The target is a DUF5348 domain-containing protein from Bacillaceae, and the sequence shown may be only one domain of it.

Target sequence: MEYGYMIWSPFDEQWVVRVDQDTHVMQFSMPFDLRIHGHFYEVNLWKDSVWHVFLGGVRFNLSCSEVYRIRLDESTLFFPDIPDENLPF

The binder is an antibody Fv, a VH paired with a VL, and each chain is numbered sequentially from its first residue.

Starting VH and VL: VH: EVQLQQSGAELVRPGALVKLSCKASGFTITNYGLHWVKQRPEQGLELIGWITRRDLEIIYDPKFQDKASITADTSSNTAYLQLSSLTSEDTAVYYCARAELSTYGYWGQGTTLTVSS VL: DIKMTQSPSSMSASLGESVTITCKASRDTFDMFSWYQQKPWKSPKTLIYYAYKKRDGVPSRFSGSGSGQDYSLTISSLESDDTATYYCLQSYDYSATFGSGTKLELK

The predicted pose of the binder on its target:
């Protein structure tokens, strides 16, 4: 398990992950642990009009101005990039 | 091959209005953020604003909110920058650029605008 | 707004030398940071993105480093083709900010 940050990129209009000294584009198919109020929840990214996750089944809206602490399996960082046209928007 | 082809140089008088164009080829402009950047020799590079991908919303740097109007024509794959109430401060080279990977991956060749009385 | 301090503003160096250009941001940019080369009358060219990753086709003598607020571009084994102005960019927030530039000339 690796600790990092999930950060909104205004340029790319997508979430970016920084783990150690490396940066990755967040993939929609990648589960990760999101830290909210001192607790980690296993989540996936969702989007309707607002980016959100489900914390134990309860909807939690994300803010693009917030930097989130995350934790993820290092093996998930080697998934192939998804082309832009296949993004779930 | 990705290319951004900008319109030709403009020489205009103060108070006029100008519309610059940026035609994309090798990609669809709705799939990337397309930014406009101003360059003056002593002032460096400044972001003007951009068209968001997919939703085509316009985001302006506050300094250019009342100066610039950014639009796109998806059918011609072309973005436009309109500058109003021109002054000598608007004399610059204007670039369009495609945003990707938190950087500008491709740049247009630039359009020189000269505002002279 | 994130302020960028790029230094030096200009420098001279000899062929084969190594030079380092620095940029300091007023806040953490989380490696949303890039470096550009611009030659006279040309548009900028991307060298480095995500602070340290080289764009395809960029020579191996160019390298980016740093994190947080402090970033550097190093050019090793200088060649005459490296005469240019170099800019950094932070793209972390909506008011993306360029450094003021470093003009590099070879002796």
């Amino acid at each position: 398990m690796e600790y990092g940050y999930m950060i909104w990129s205004p340029f790319d209009e997508q979430w970016v992950v920084r783990v150690d000294q490396d940066t990755h584009v967040m993939q929609f198919s990648m589960p990760f642990d999101l830290r909210i109020h001192g607790h980690f929840y296993e989540v996936n990214l969702w989007k309707d009009s607002v980016w959100h996750v489900f914390l134990g089944g309860v909807r939690f809206n994300l803010s693009c101005s917030e930097v989130y602490r995350i934790r993820l399996d290092e093996s998930t960082l080697f998934f192939p990039d998804i082309p832009d046209e296949n993004l779930p928007f | 091959e990705v290319q951004l082809q900008q319109s030709g140089a403009e020489l205009v008088r103060p108070g006029a209005l100008v519309k610059l164009s940026c035609k994309a080829s090798g990609f669809t402009i709705t799939n990337y953020g397309l930014h406009w950047v101003k360059q003056r020799p002593e002032q460096g590079l400044e972001l003007i604003g951009w068209i968001t991908r997919r939703d085509l919303e316009i985001i302006y740097d506050p300094k250019f909110q009342d100066k610039a109007s950014i639009t796109a024509d998806t059918s011609s794959n072309t973005a436009y920058l309109q500058l109003s109430s021109l002054t000598s401060e608007d004399t610059a080279v204007y670039y369009c650029a495609r945003a990707e990977l938190s950087t500008y991956g491709y740049w247009g060749q630039g359009t020189t605008l000269t505002v002279s009385s | 707004d994130i302020k960028m301090t790029q230094s030096p503003s200009s420098m001279s160096a000899s062929l084969g030398e190594s030079v380092t250009i620095t940029c300091k941001a007023s806040r953490d940019t989380f490696d949303m940071f890039s470096w550009y080369q611009q030659k006279p009358w040309k548009s900028p060219k991307t060298l480095i993105y995500y602070a340290y990753k080289k764009r395809d086709g960029v020579p191996s003598r160019f390298s980016g480093s740093g994190s947080g607020q402090d970033y550097s571009l190093t050019i090793s084994s200088l060649e005459s083709d490296d005469t240019a102005t170099y800019y950094c960019l932070q793209s972390y927030d909506y008011s993306a900010t360029f450094g003021s530039g470093t003009k590099l000339e070879l002796k």

Every structure and binding outcome described here is computed by a structure prediction model; none is measured.

The site runs along the target's strand residues I7, W8 and S9, through the loop P10, F11 and D12, and into the strands carrying E13, V16, R18 and T23. D84, L87 and F89 form a second edge. In the starting model F11 is the center: H35, A99 and Y104 of VH and S91 and A96 of VL all lie against it. VH CDR-H2 covers the acidic side, where R53 pairs with D84 and hydrogen-bonds to the backbone of D12 and E13, while R54 reaches the backbone of D84. VL covers the other flank, with F30 and M32 on the nonpolar strand surface, D31 paired with R18, and Y50 and Y52 near T23, Q21 and D22. This design is the first reference.

The first mutant carries two neighboring replacements in CDR-H3: A to F at position 99 and E to T at position 100 of VH. A99 is a small contact against the target's F11, and E100 only grazes D12. The mutant underperforms the reference in silico by a wide margin, so the reference stays. The model gives no dependable placement for either new residue. A likely reason is that F99 is too bulky for the space beside F11, though the pair is not separated.

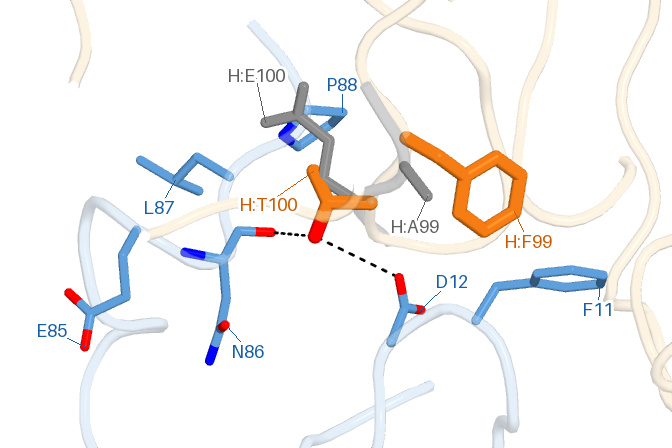
VH A to F at position 99 and E to T at position 100, old side chains gray and new ones orange, near F11, D12 and L87 of the target in blue. Throughout, dashed lines are the polar contacts of just the one model drawn; some don't hold up in repeat predictions, and the text doesn't count them.

The next mutant combines Y to F at position 104 of VH CDR-H3 with Y to D at position 52 of VL CDR-L2. Y104 lies against F11; Y52 lies over Q21 and D22, with hydrogen bonds to D22 and to the backbone of Q21. Computed binding goes down, and the reference is kept. F104 still covers F11, but D52 now sits near D22, and VL K53 loses its hydrogen bond to the backbone of T23. Two like charges close together plausibly contribute, but the pair leaves each share open.

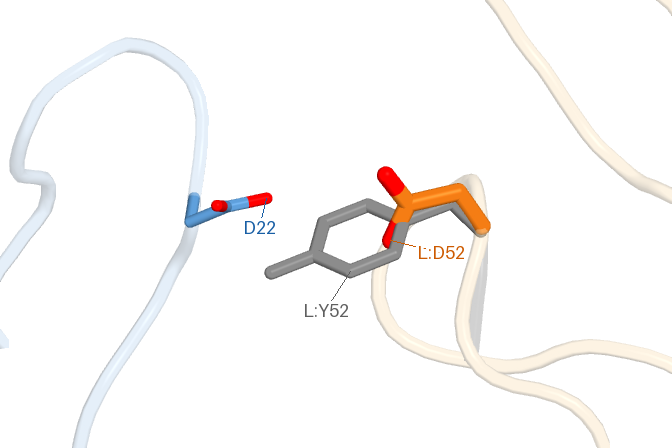
VL Y to D at position 52 beside D22 of the target, with the old binder laid onto the new pose.

At position 33 of VH CDR-H1, G to Y puts a large aromatic side chain where there was none. G33 makes only slight contact with E13. This replacement is computed to be strongly unfavorable, and the reference does not change. No reliable pose emerges for Y33, so its contacts cannot be read. The added bulk is the simplest inference.

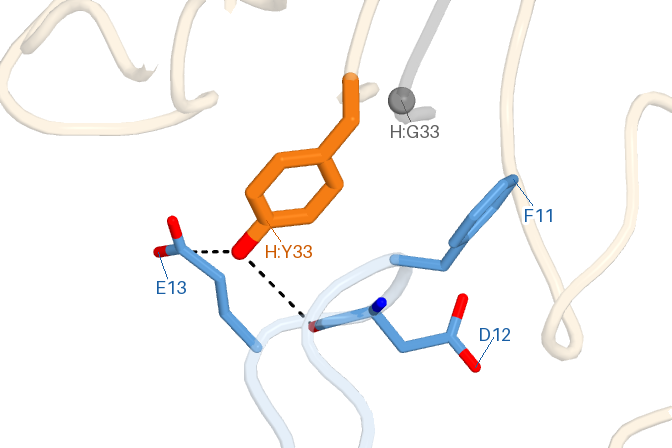
VH G to Y at position 33, near F11, D12 and E13 of the target.

Position 104 of VH returns, now alone, with Y to W. The tyrosine lies against F11, and the replacement is a larger aromatic without the hydroxyl. The mutant underperforms the reference, which remains in place. W104 keeps the contact with F11, and elsewhere VL Y50 gains a hydrogen bond to D12 and Y52 one to the backbone of D22. The contacts therefore do not explain the loss; tryptophan's different size and polarity may.

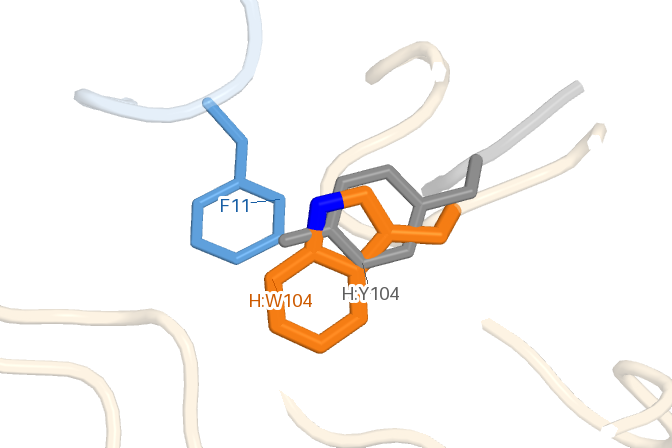
VH Y to W at position 104 against F11 of the target.

Another double mutant has Y to R at position 32 of VH CDR-H1 and Y to N at position 50 of VL CDR-L2. Y32 lies at the edge of the interface, just within reach of D84, while Y50 rests on T23. Computed binding goes down and the reference stands. Neither new side chain is placed with confidence. N50 gives up the aromatic surface over T23, which may matter, but R32 could equally be involved.

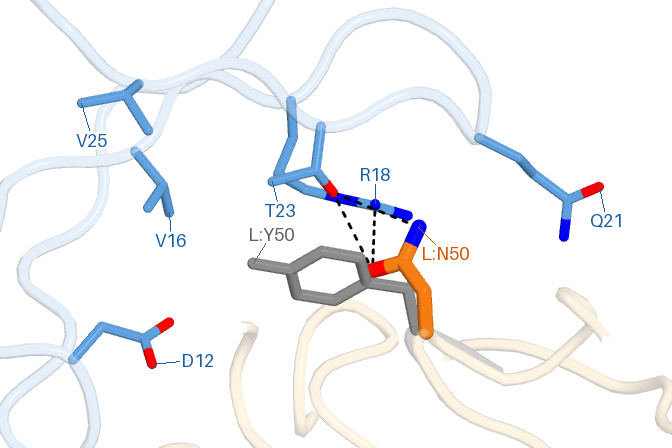
VL Y to N at position 50, near D12, R18 and T23 of the target.

Next come S to K at position 102 of VH CDR-H3 and D to Q at position 31 of VL CDR-L1. S102 hydrogen-bonds to D12 through both its backbone and its side chain; D31 forms a salt bridge with R18. In silico the mutant falls far below the reference, which is retained. The new residues have no trustworthy pose. Q31 lacks the negative charge that pairs with R18, a plausible part of the loss, while the effect of K102 cannot be separated.

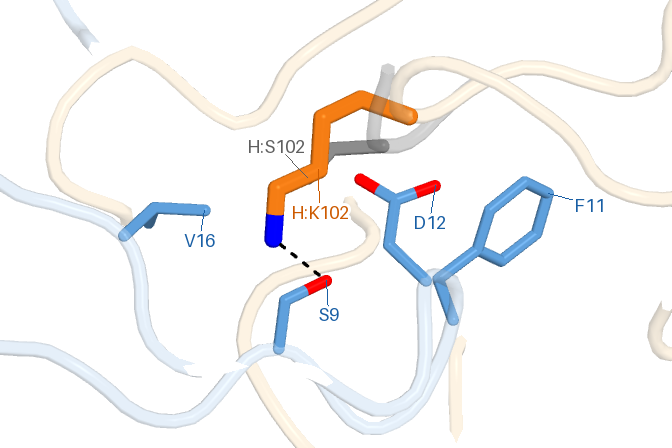
VH S to K at position 102, near S9, F11 and D12 of the target.

A further mutant pairs T to V at position 103 of VH CDR-H3 with F to H at position 30 of VL CDR-L1. T103 makes marginal contact with F11, and F30 lies against I7 and V67. The combination is computed to be unfavorable, leaving the reference as it was. V103 still just reaches F11, but H30 keeps only I7. The whole pose shifts, and R53 of VH loses its salt bridge with D84. A more polar ring probably suits the nonpolar I7 and V67 less well, though V103 may also contribute.

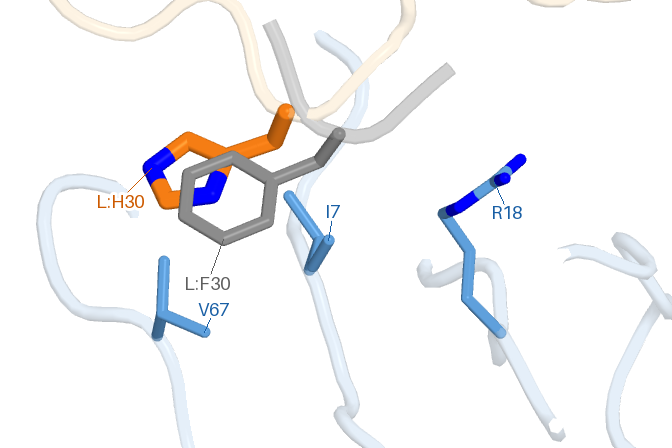
VL F to H at position 30, near I7, R18 and V67 of the target.

At position 32 of VH, Y to W is now made alone. The tyrosine has little more than a glancing contact with D84. Computed binding is essentially level with the reference, so the replacement is not carried forward. W32 lies against P83 and E85. The larger ring finds new surface, but at this edge that seems to bring no clear gain.

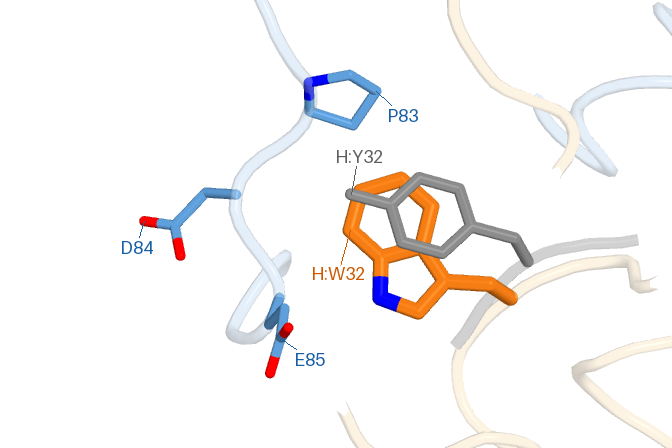
VH Y to W at position 32, near P83, D84 and E85 of the target.

The following mutant has T to S at position 103 of VH CDR-H3, which removes one methyl group and keeps the hydroxyl. T103 touches F11 only marginally. The mutant outperforms the reference in silico and becomes the new reference. S103 has the same marginal contact. Elsewhere, VL Y52 gains a hydrogen bond to the backbone of D22 and Y92 reaches V67, while the side chain of VH S102 lets go of D12. The smaller side chain may ease the loop's fit, but the contacts do not prove it.

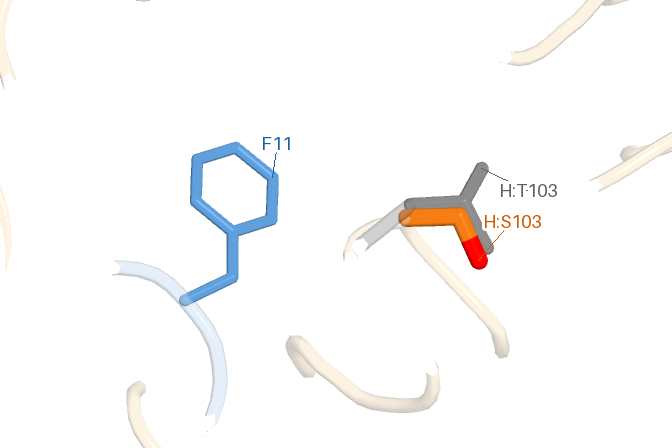
VH T to S at position 103, near F11 of the target.

On this new reference, position 104 of VH changes from Y to N. The tyrosine still lies against F11. Computed binding goes down sharply, and the reference holds. N104 has no dependable pose. Asparagine is polar and has no ring, so losing aromatic cover over F11 is a reasonable explanation.

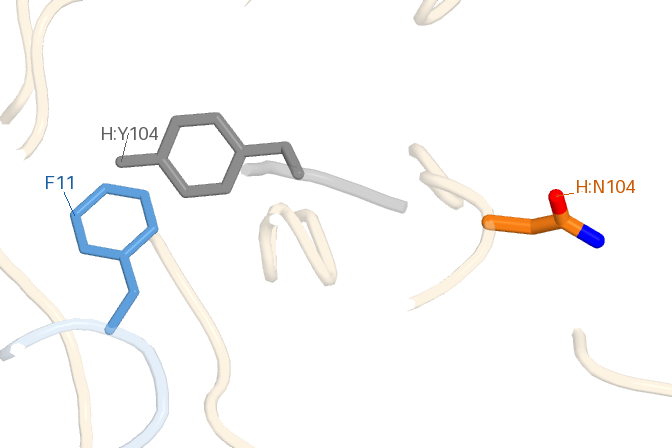
VH Y to N at position 104 beside F11 of the target, with the mutant laid onto the earlier design's pose.

Two residues that meet F11 from opposite chains change together next: H to Y at position 35 of VH CDR-H1 and S to N at position 91 of VL CDR-L3. The mutant is computed to be far less favorable than the reference, which continues unchanged. Neither Y35 nor N91 settles into a confident position. Both replacements are larger than the originals, so crowding around F11 is likely, without showing which one matters more.

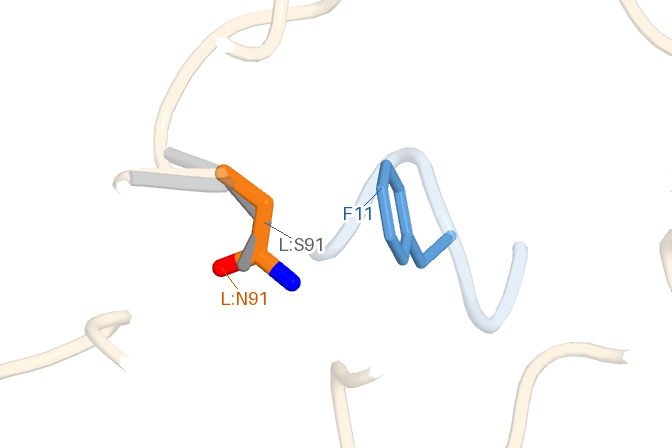
VL S to N at position 91 beside F11 of the target, with the mutant laid onto the earlier design's pose.

Position 104 of VH now changes from Y to F without a partner. This removes only the hydroxyl from a ring that lies against F11. In silico the mutant underperforms by a large margin, and the reference stays. F104 still covers F11, and the side chain of S102 regains its hydrogen bond to D12. In VL, however, Y92 leaves V67 and Y94 loses its hydrogen bond to W8. The hydroxyl appears to matter, yet no listed contact with the target shows how.

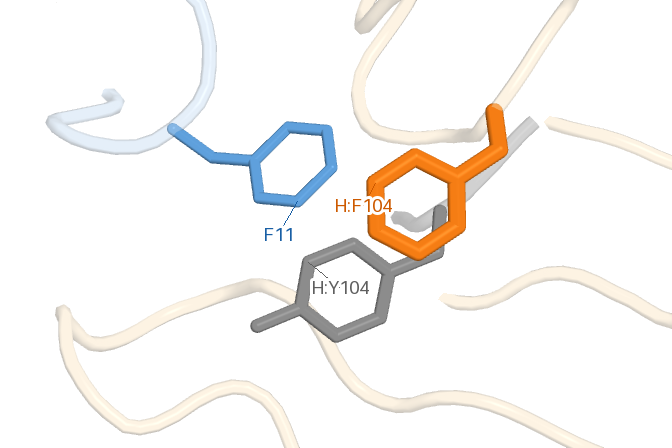
VH Y to F at position 104 against F11 of the target.

In VL CDR-L3, Y to A at position 94 takes away a side chain that lies against P10 and hydrogen-bonds to W8. Computed binding goes down, so the reference is kept. A94 has only slight contact with P10, and the bond to W8 is gone. VL L89 also leaves F11, and Y92 leaves V67. The loss of both the ring and its polar group fits the result.

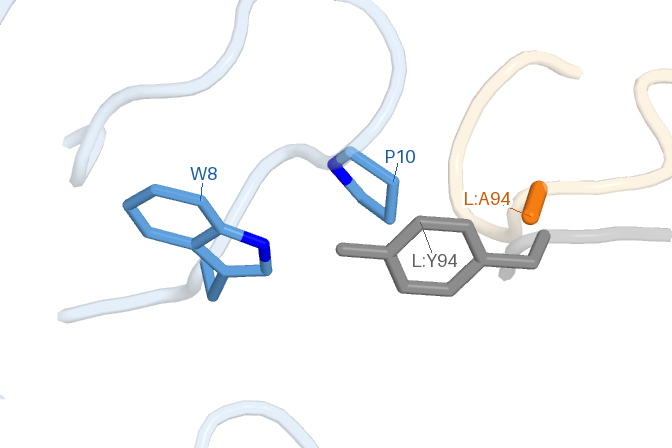
VL Y to A at position 94, near W8 and P10 of the target.

The next pair is L to H at position 101 of VH CDR-H3 and M to F at position 32 of VL CDR-L1. L101 hydrogen-bonds to D12 through its backbone, and M32 lies against S9 and V16. The mutant is computed to be favorable against the reference and replaces it. H101 keeps the backbone bond, while F32 covers I7, W8, S9 and V16, and VH S102 gains a hydrogen bond to S9. VL Y52 loses its hydrogen bonds to Q21 and D22. The broader aromatic contact of F32 is a likely contributor, but H101 is not tested apart from it.

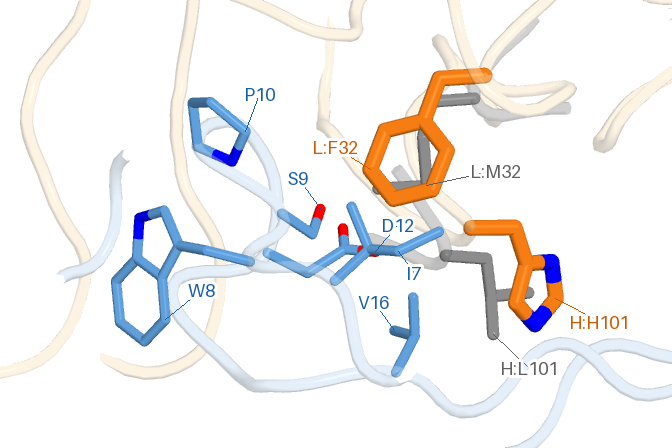
VL M to F at position 32 and VH L to H at position 101, near I7, W8, S9, D12 and V16 of the target.

From this reference, CDR-H3 of VH takes A to Y at position 99 and H to R at position 101. A99 lies against F11, and H101 holds D12 through its backbone. Computed binding goes down by a wide margin, and the reference does not move. Y99 reaches F11 and D12, R101 keeps the backbone bond, and R53 regains its salt bridge with D84. Yet W50 leaves P10, T52 leaves E13 and R54 loses the backbone of D84. The bulk of Y99 may push CDR-H2 away, although R101 changes at the same time.

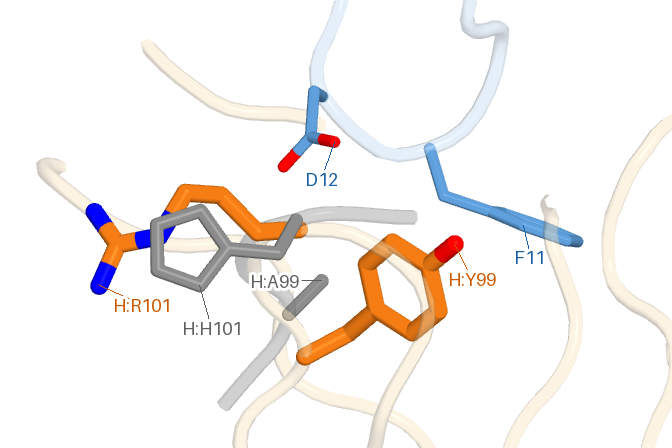
VH A to Y at position 99 and H to R at position 101, near F11 and D12 of the target.

In VL, D to Y at position 31 joins Y to F at position 50. D31 lies against R18 and forms a salt bridge with it; Y50 rests on T23. The mutant underperforms the reference, which is retained. Y31 still covers R18 and F50 still covers T23, while VH S102 gains a hydrogen bond to D12. What disappears is the charge pairing with R18, a probable cost, though the missing hydroxyl at position 50 cannot be excluded.

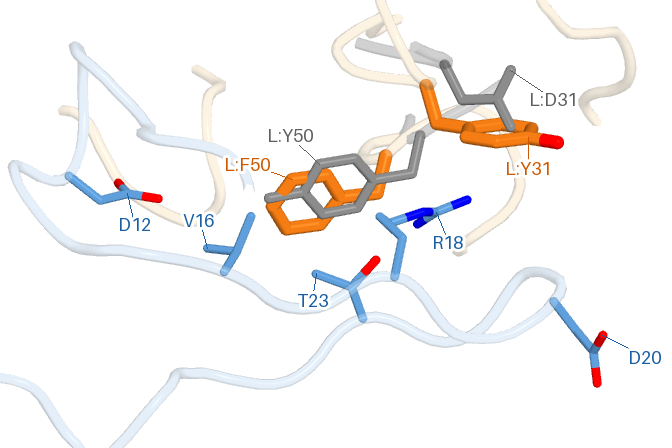
VL D to Y at position 31 and Y to F at position 50, near R18 and T23 of the target.

Finally, E to Q at position 100 of VH CDR-H3 removes a negative charge from a residue that only brushes D12. Computed binding stays about the same, so the reference is not replaced. Q100 makes light contact with D12 and D84. Less negative charge near two acidic residues might be expected to help, but at such a marginal contact it seems to count for little.

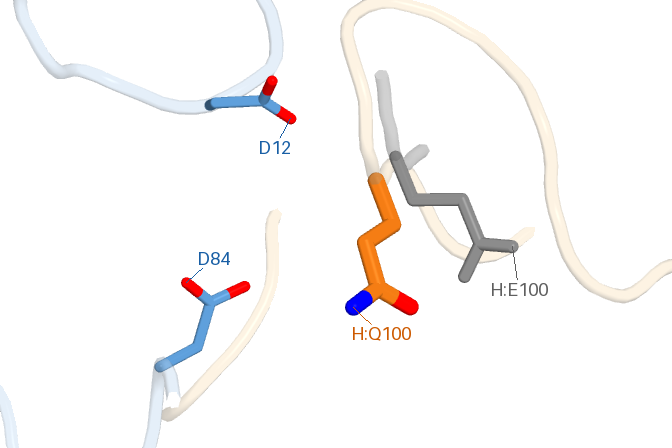
VH E to Q at position 100, near D12 and D84 of the target.

The best design overall is therefore the one with S103 and H101 in VH and F32 in VL.

Final VH and VL: VH: EVQLQQSGAELVRPGALVKLSCKASGFTITNYGLHWVKQRPEQGLELIGWITRRDLEIIYDPKFQDKASITADTSSNTAYLQLSSLTSEDTAVYYCARAEHSSYGYWGQGTTLTVSS VL: DIKMTQSPSSMSASLGESVTITCKASRDTFDFFSWYQQKPWKSPKTLIYYAYKKRDGVPSRFSGSGSGQDYSLTISSLESDDTATYYCLQSYDYSATFGSGTKLELK

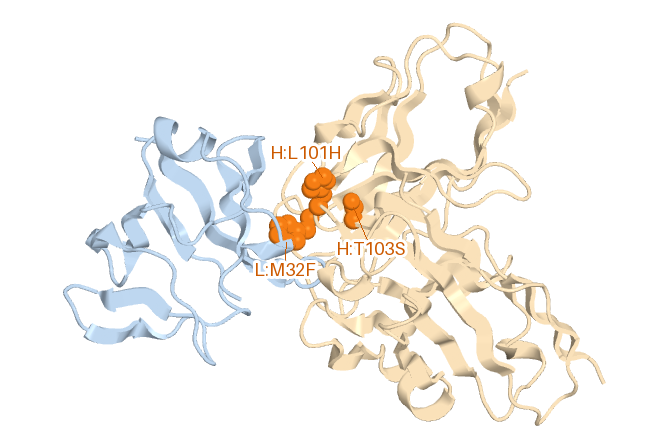
The whole final complex, target pale blue and binder pale orange, with the side chains that differ from the starting design as orange spheres.

Its computed binding is far above that of the starting design, and its predicted interface is confident.

What this target wants, as far as the predictions go, begins with a close fit around F11. They favor tyrosine at VH position 104: tryptophan, phenylalanine and asparagine all do worse alone, so an aromatic ring by itself is not enough. Nearby, they favor small residues at VH 99 and VL 91 and histidine at VH 35, although every larger replacement there comes with a partner. VH 33 is clearer, since tyrosine alone in place of glycine is strongly unfavorable.

On the VL side, the nonpolar surface of I7, W8 and V16 appears to suit aromatic side chains: F32 arrives with a gain and H30 with a loss, each in a pair. Y94 has firmer support, because alanine alone is worse. R18 seems to want a negative partner, and both mutants without D31 lose ground, again with a second replacement present. Y50 over T23 is also worth keeping on the same cautious terms, as is Y52, where an acid would sit close to D22.

In CDR-H3, serine at position 103 is favored over threonine on its own evidence. S102 is best left alone, and H101 is acceptable beside F32, with its own value unknown. VH R53 and R54 meet the acidic edge in the final model through hydrogen bonds to the target's backbone, but neither is varied, so their importance is only inferred. VH 32 and 100 look more forgiving: tryptophan and glutamine, respectively, leave computed binding about level. The predictions warn most against added bulk near F11, loss of Y104 and loss of the charge facing R18.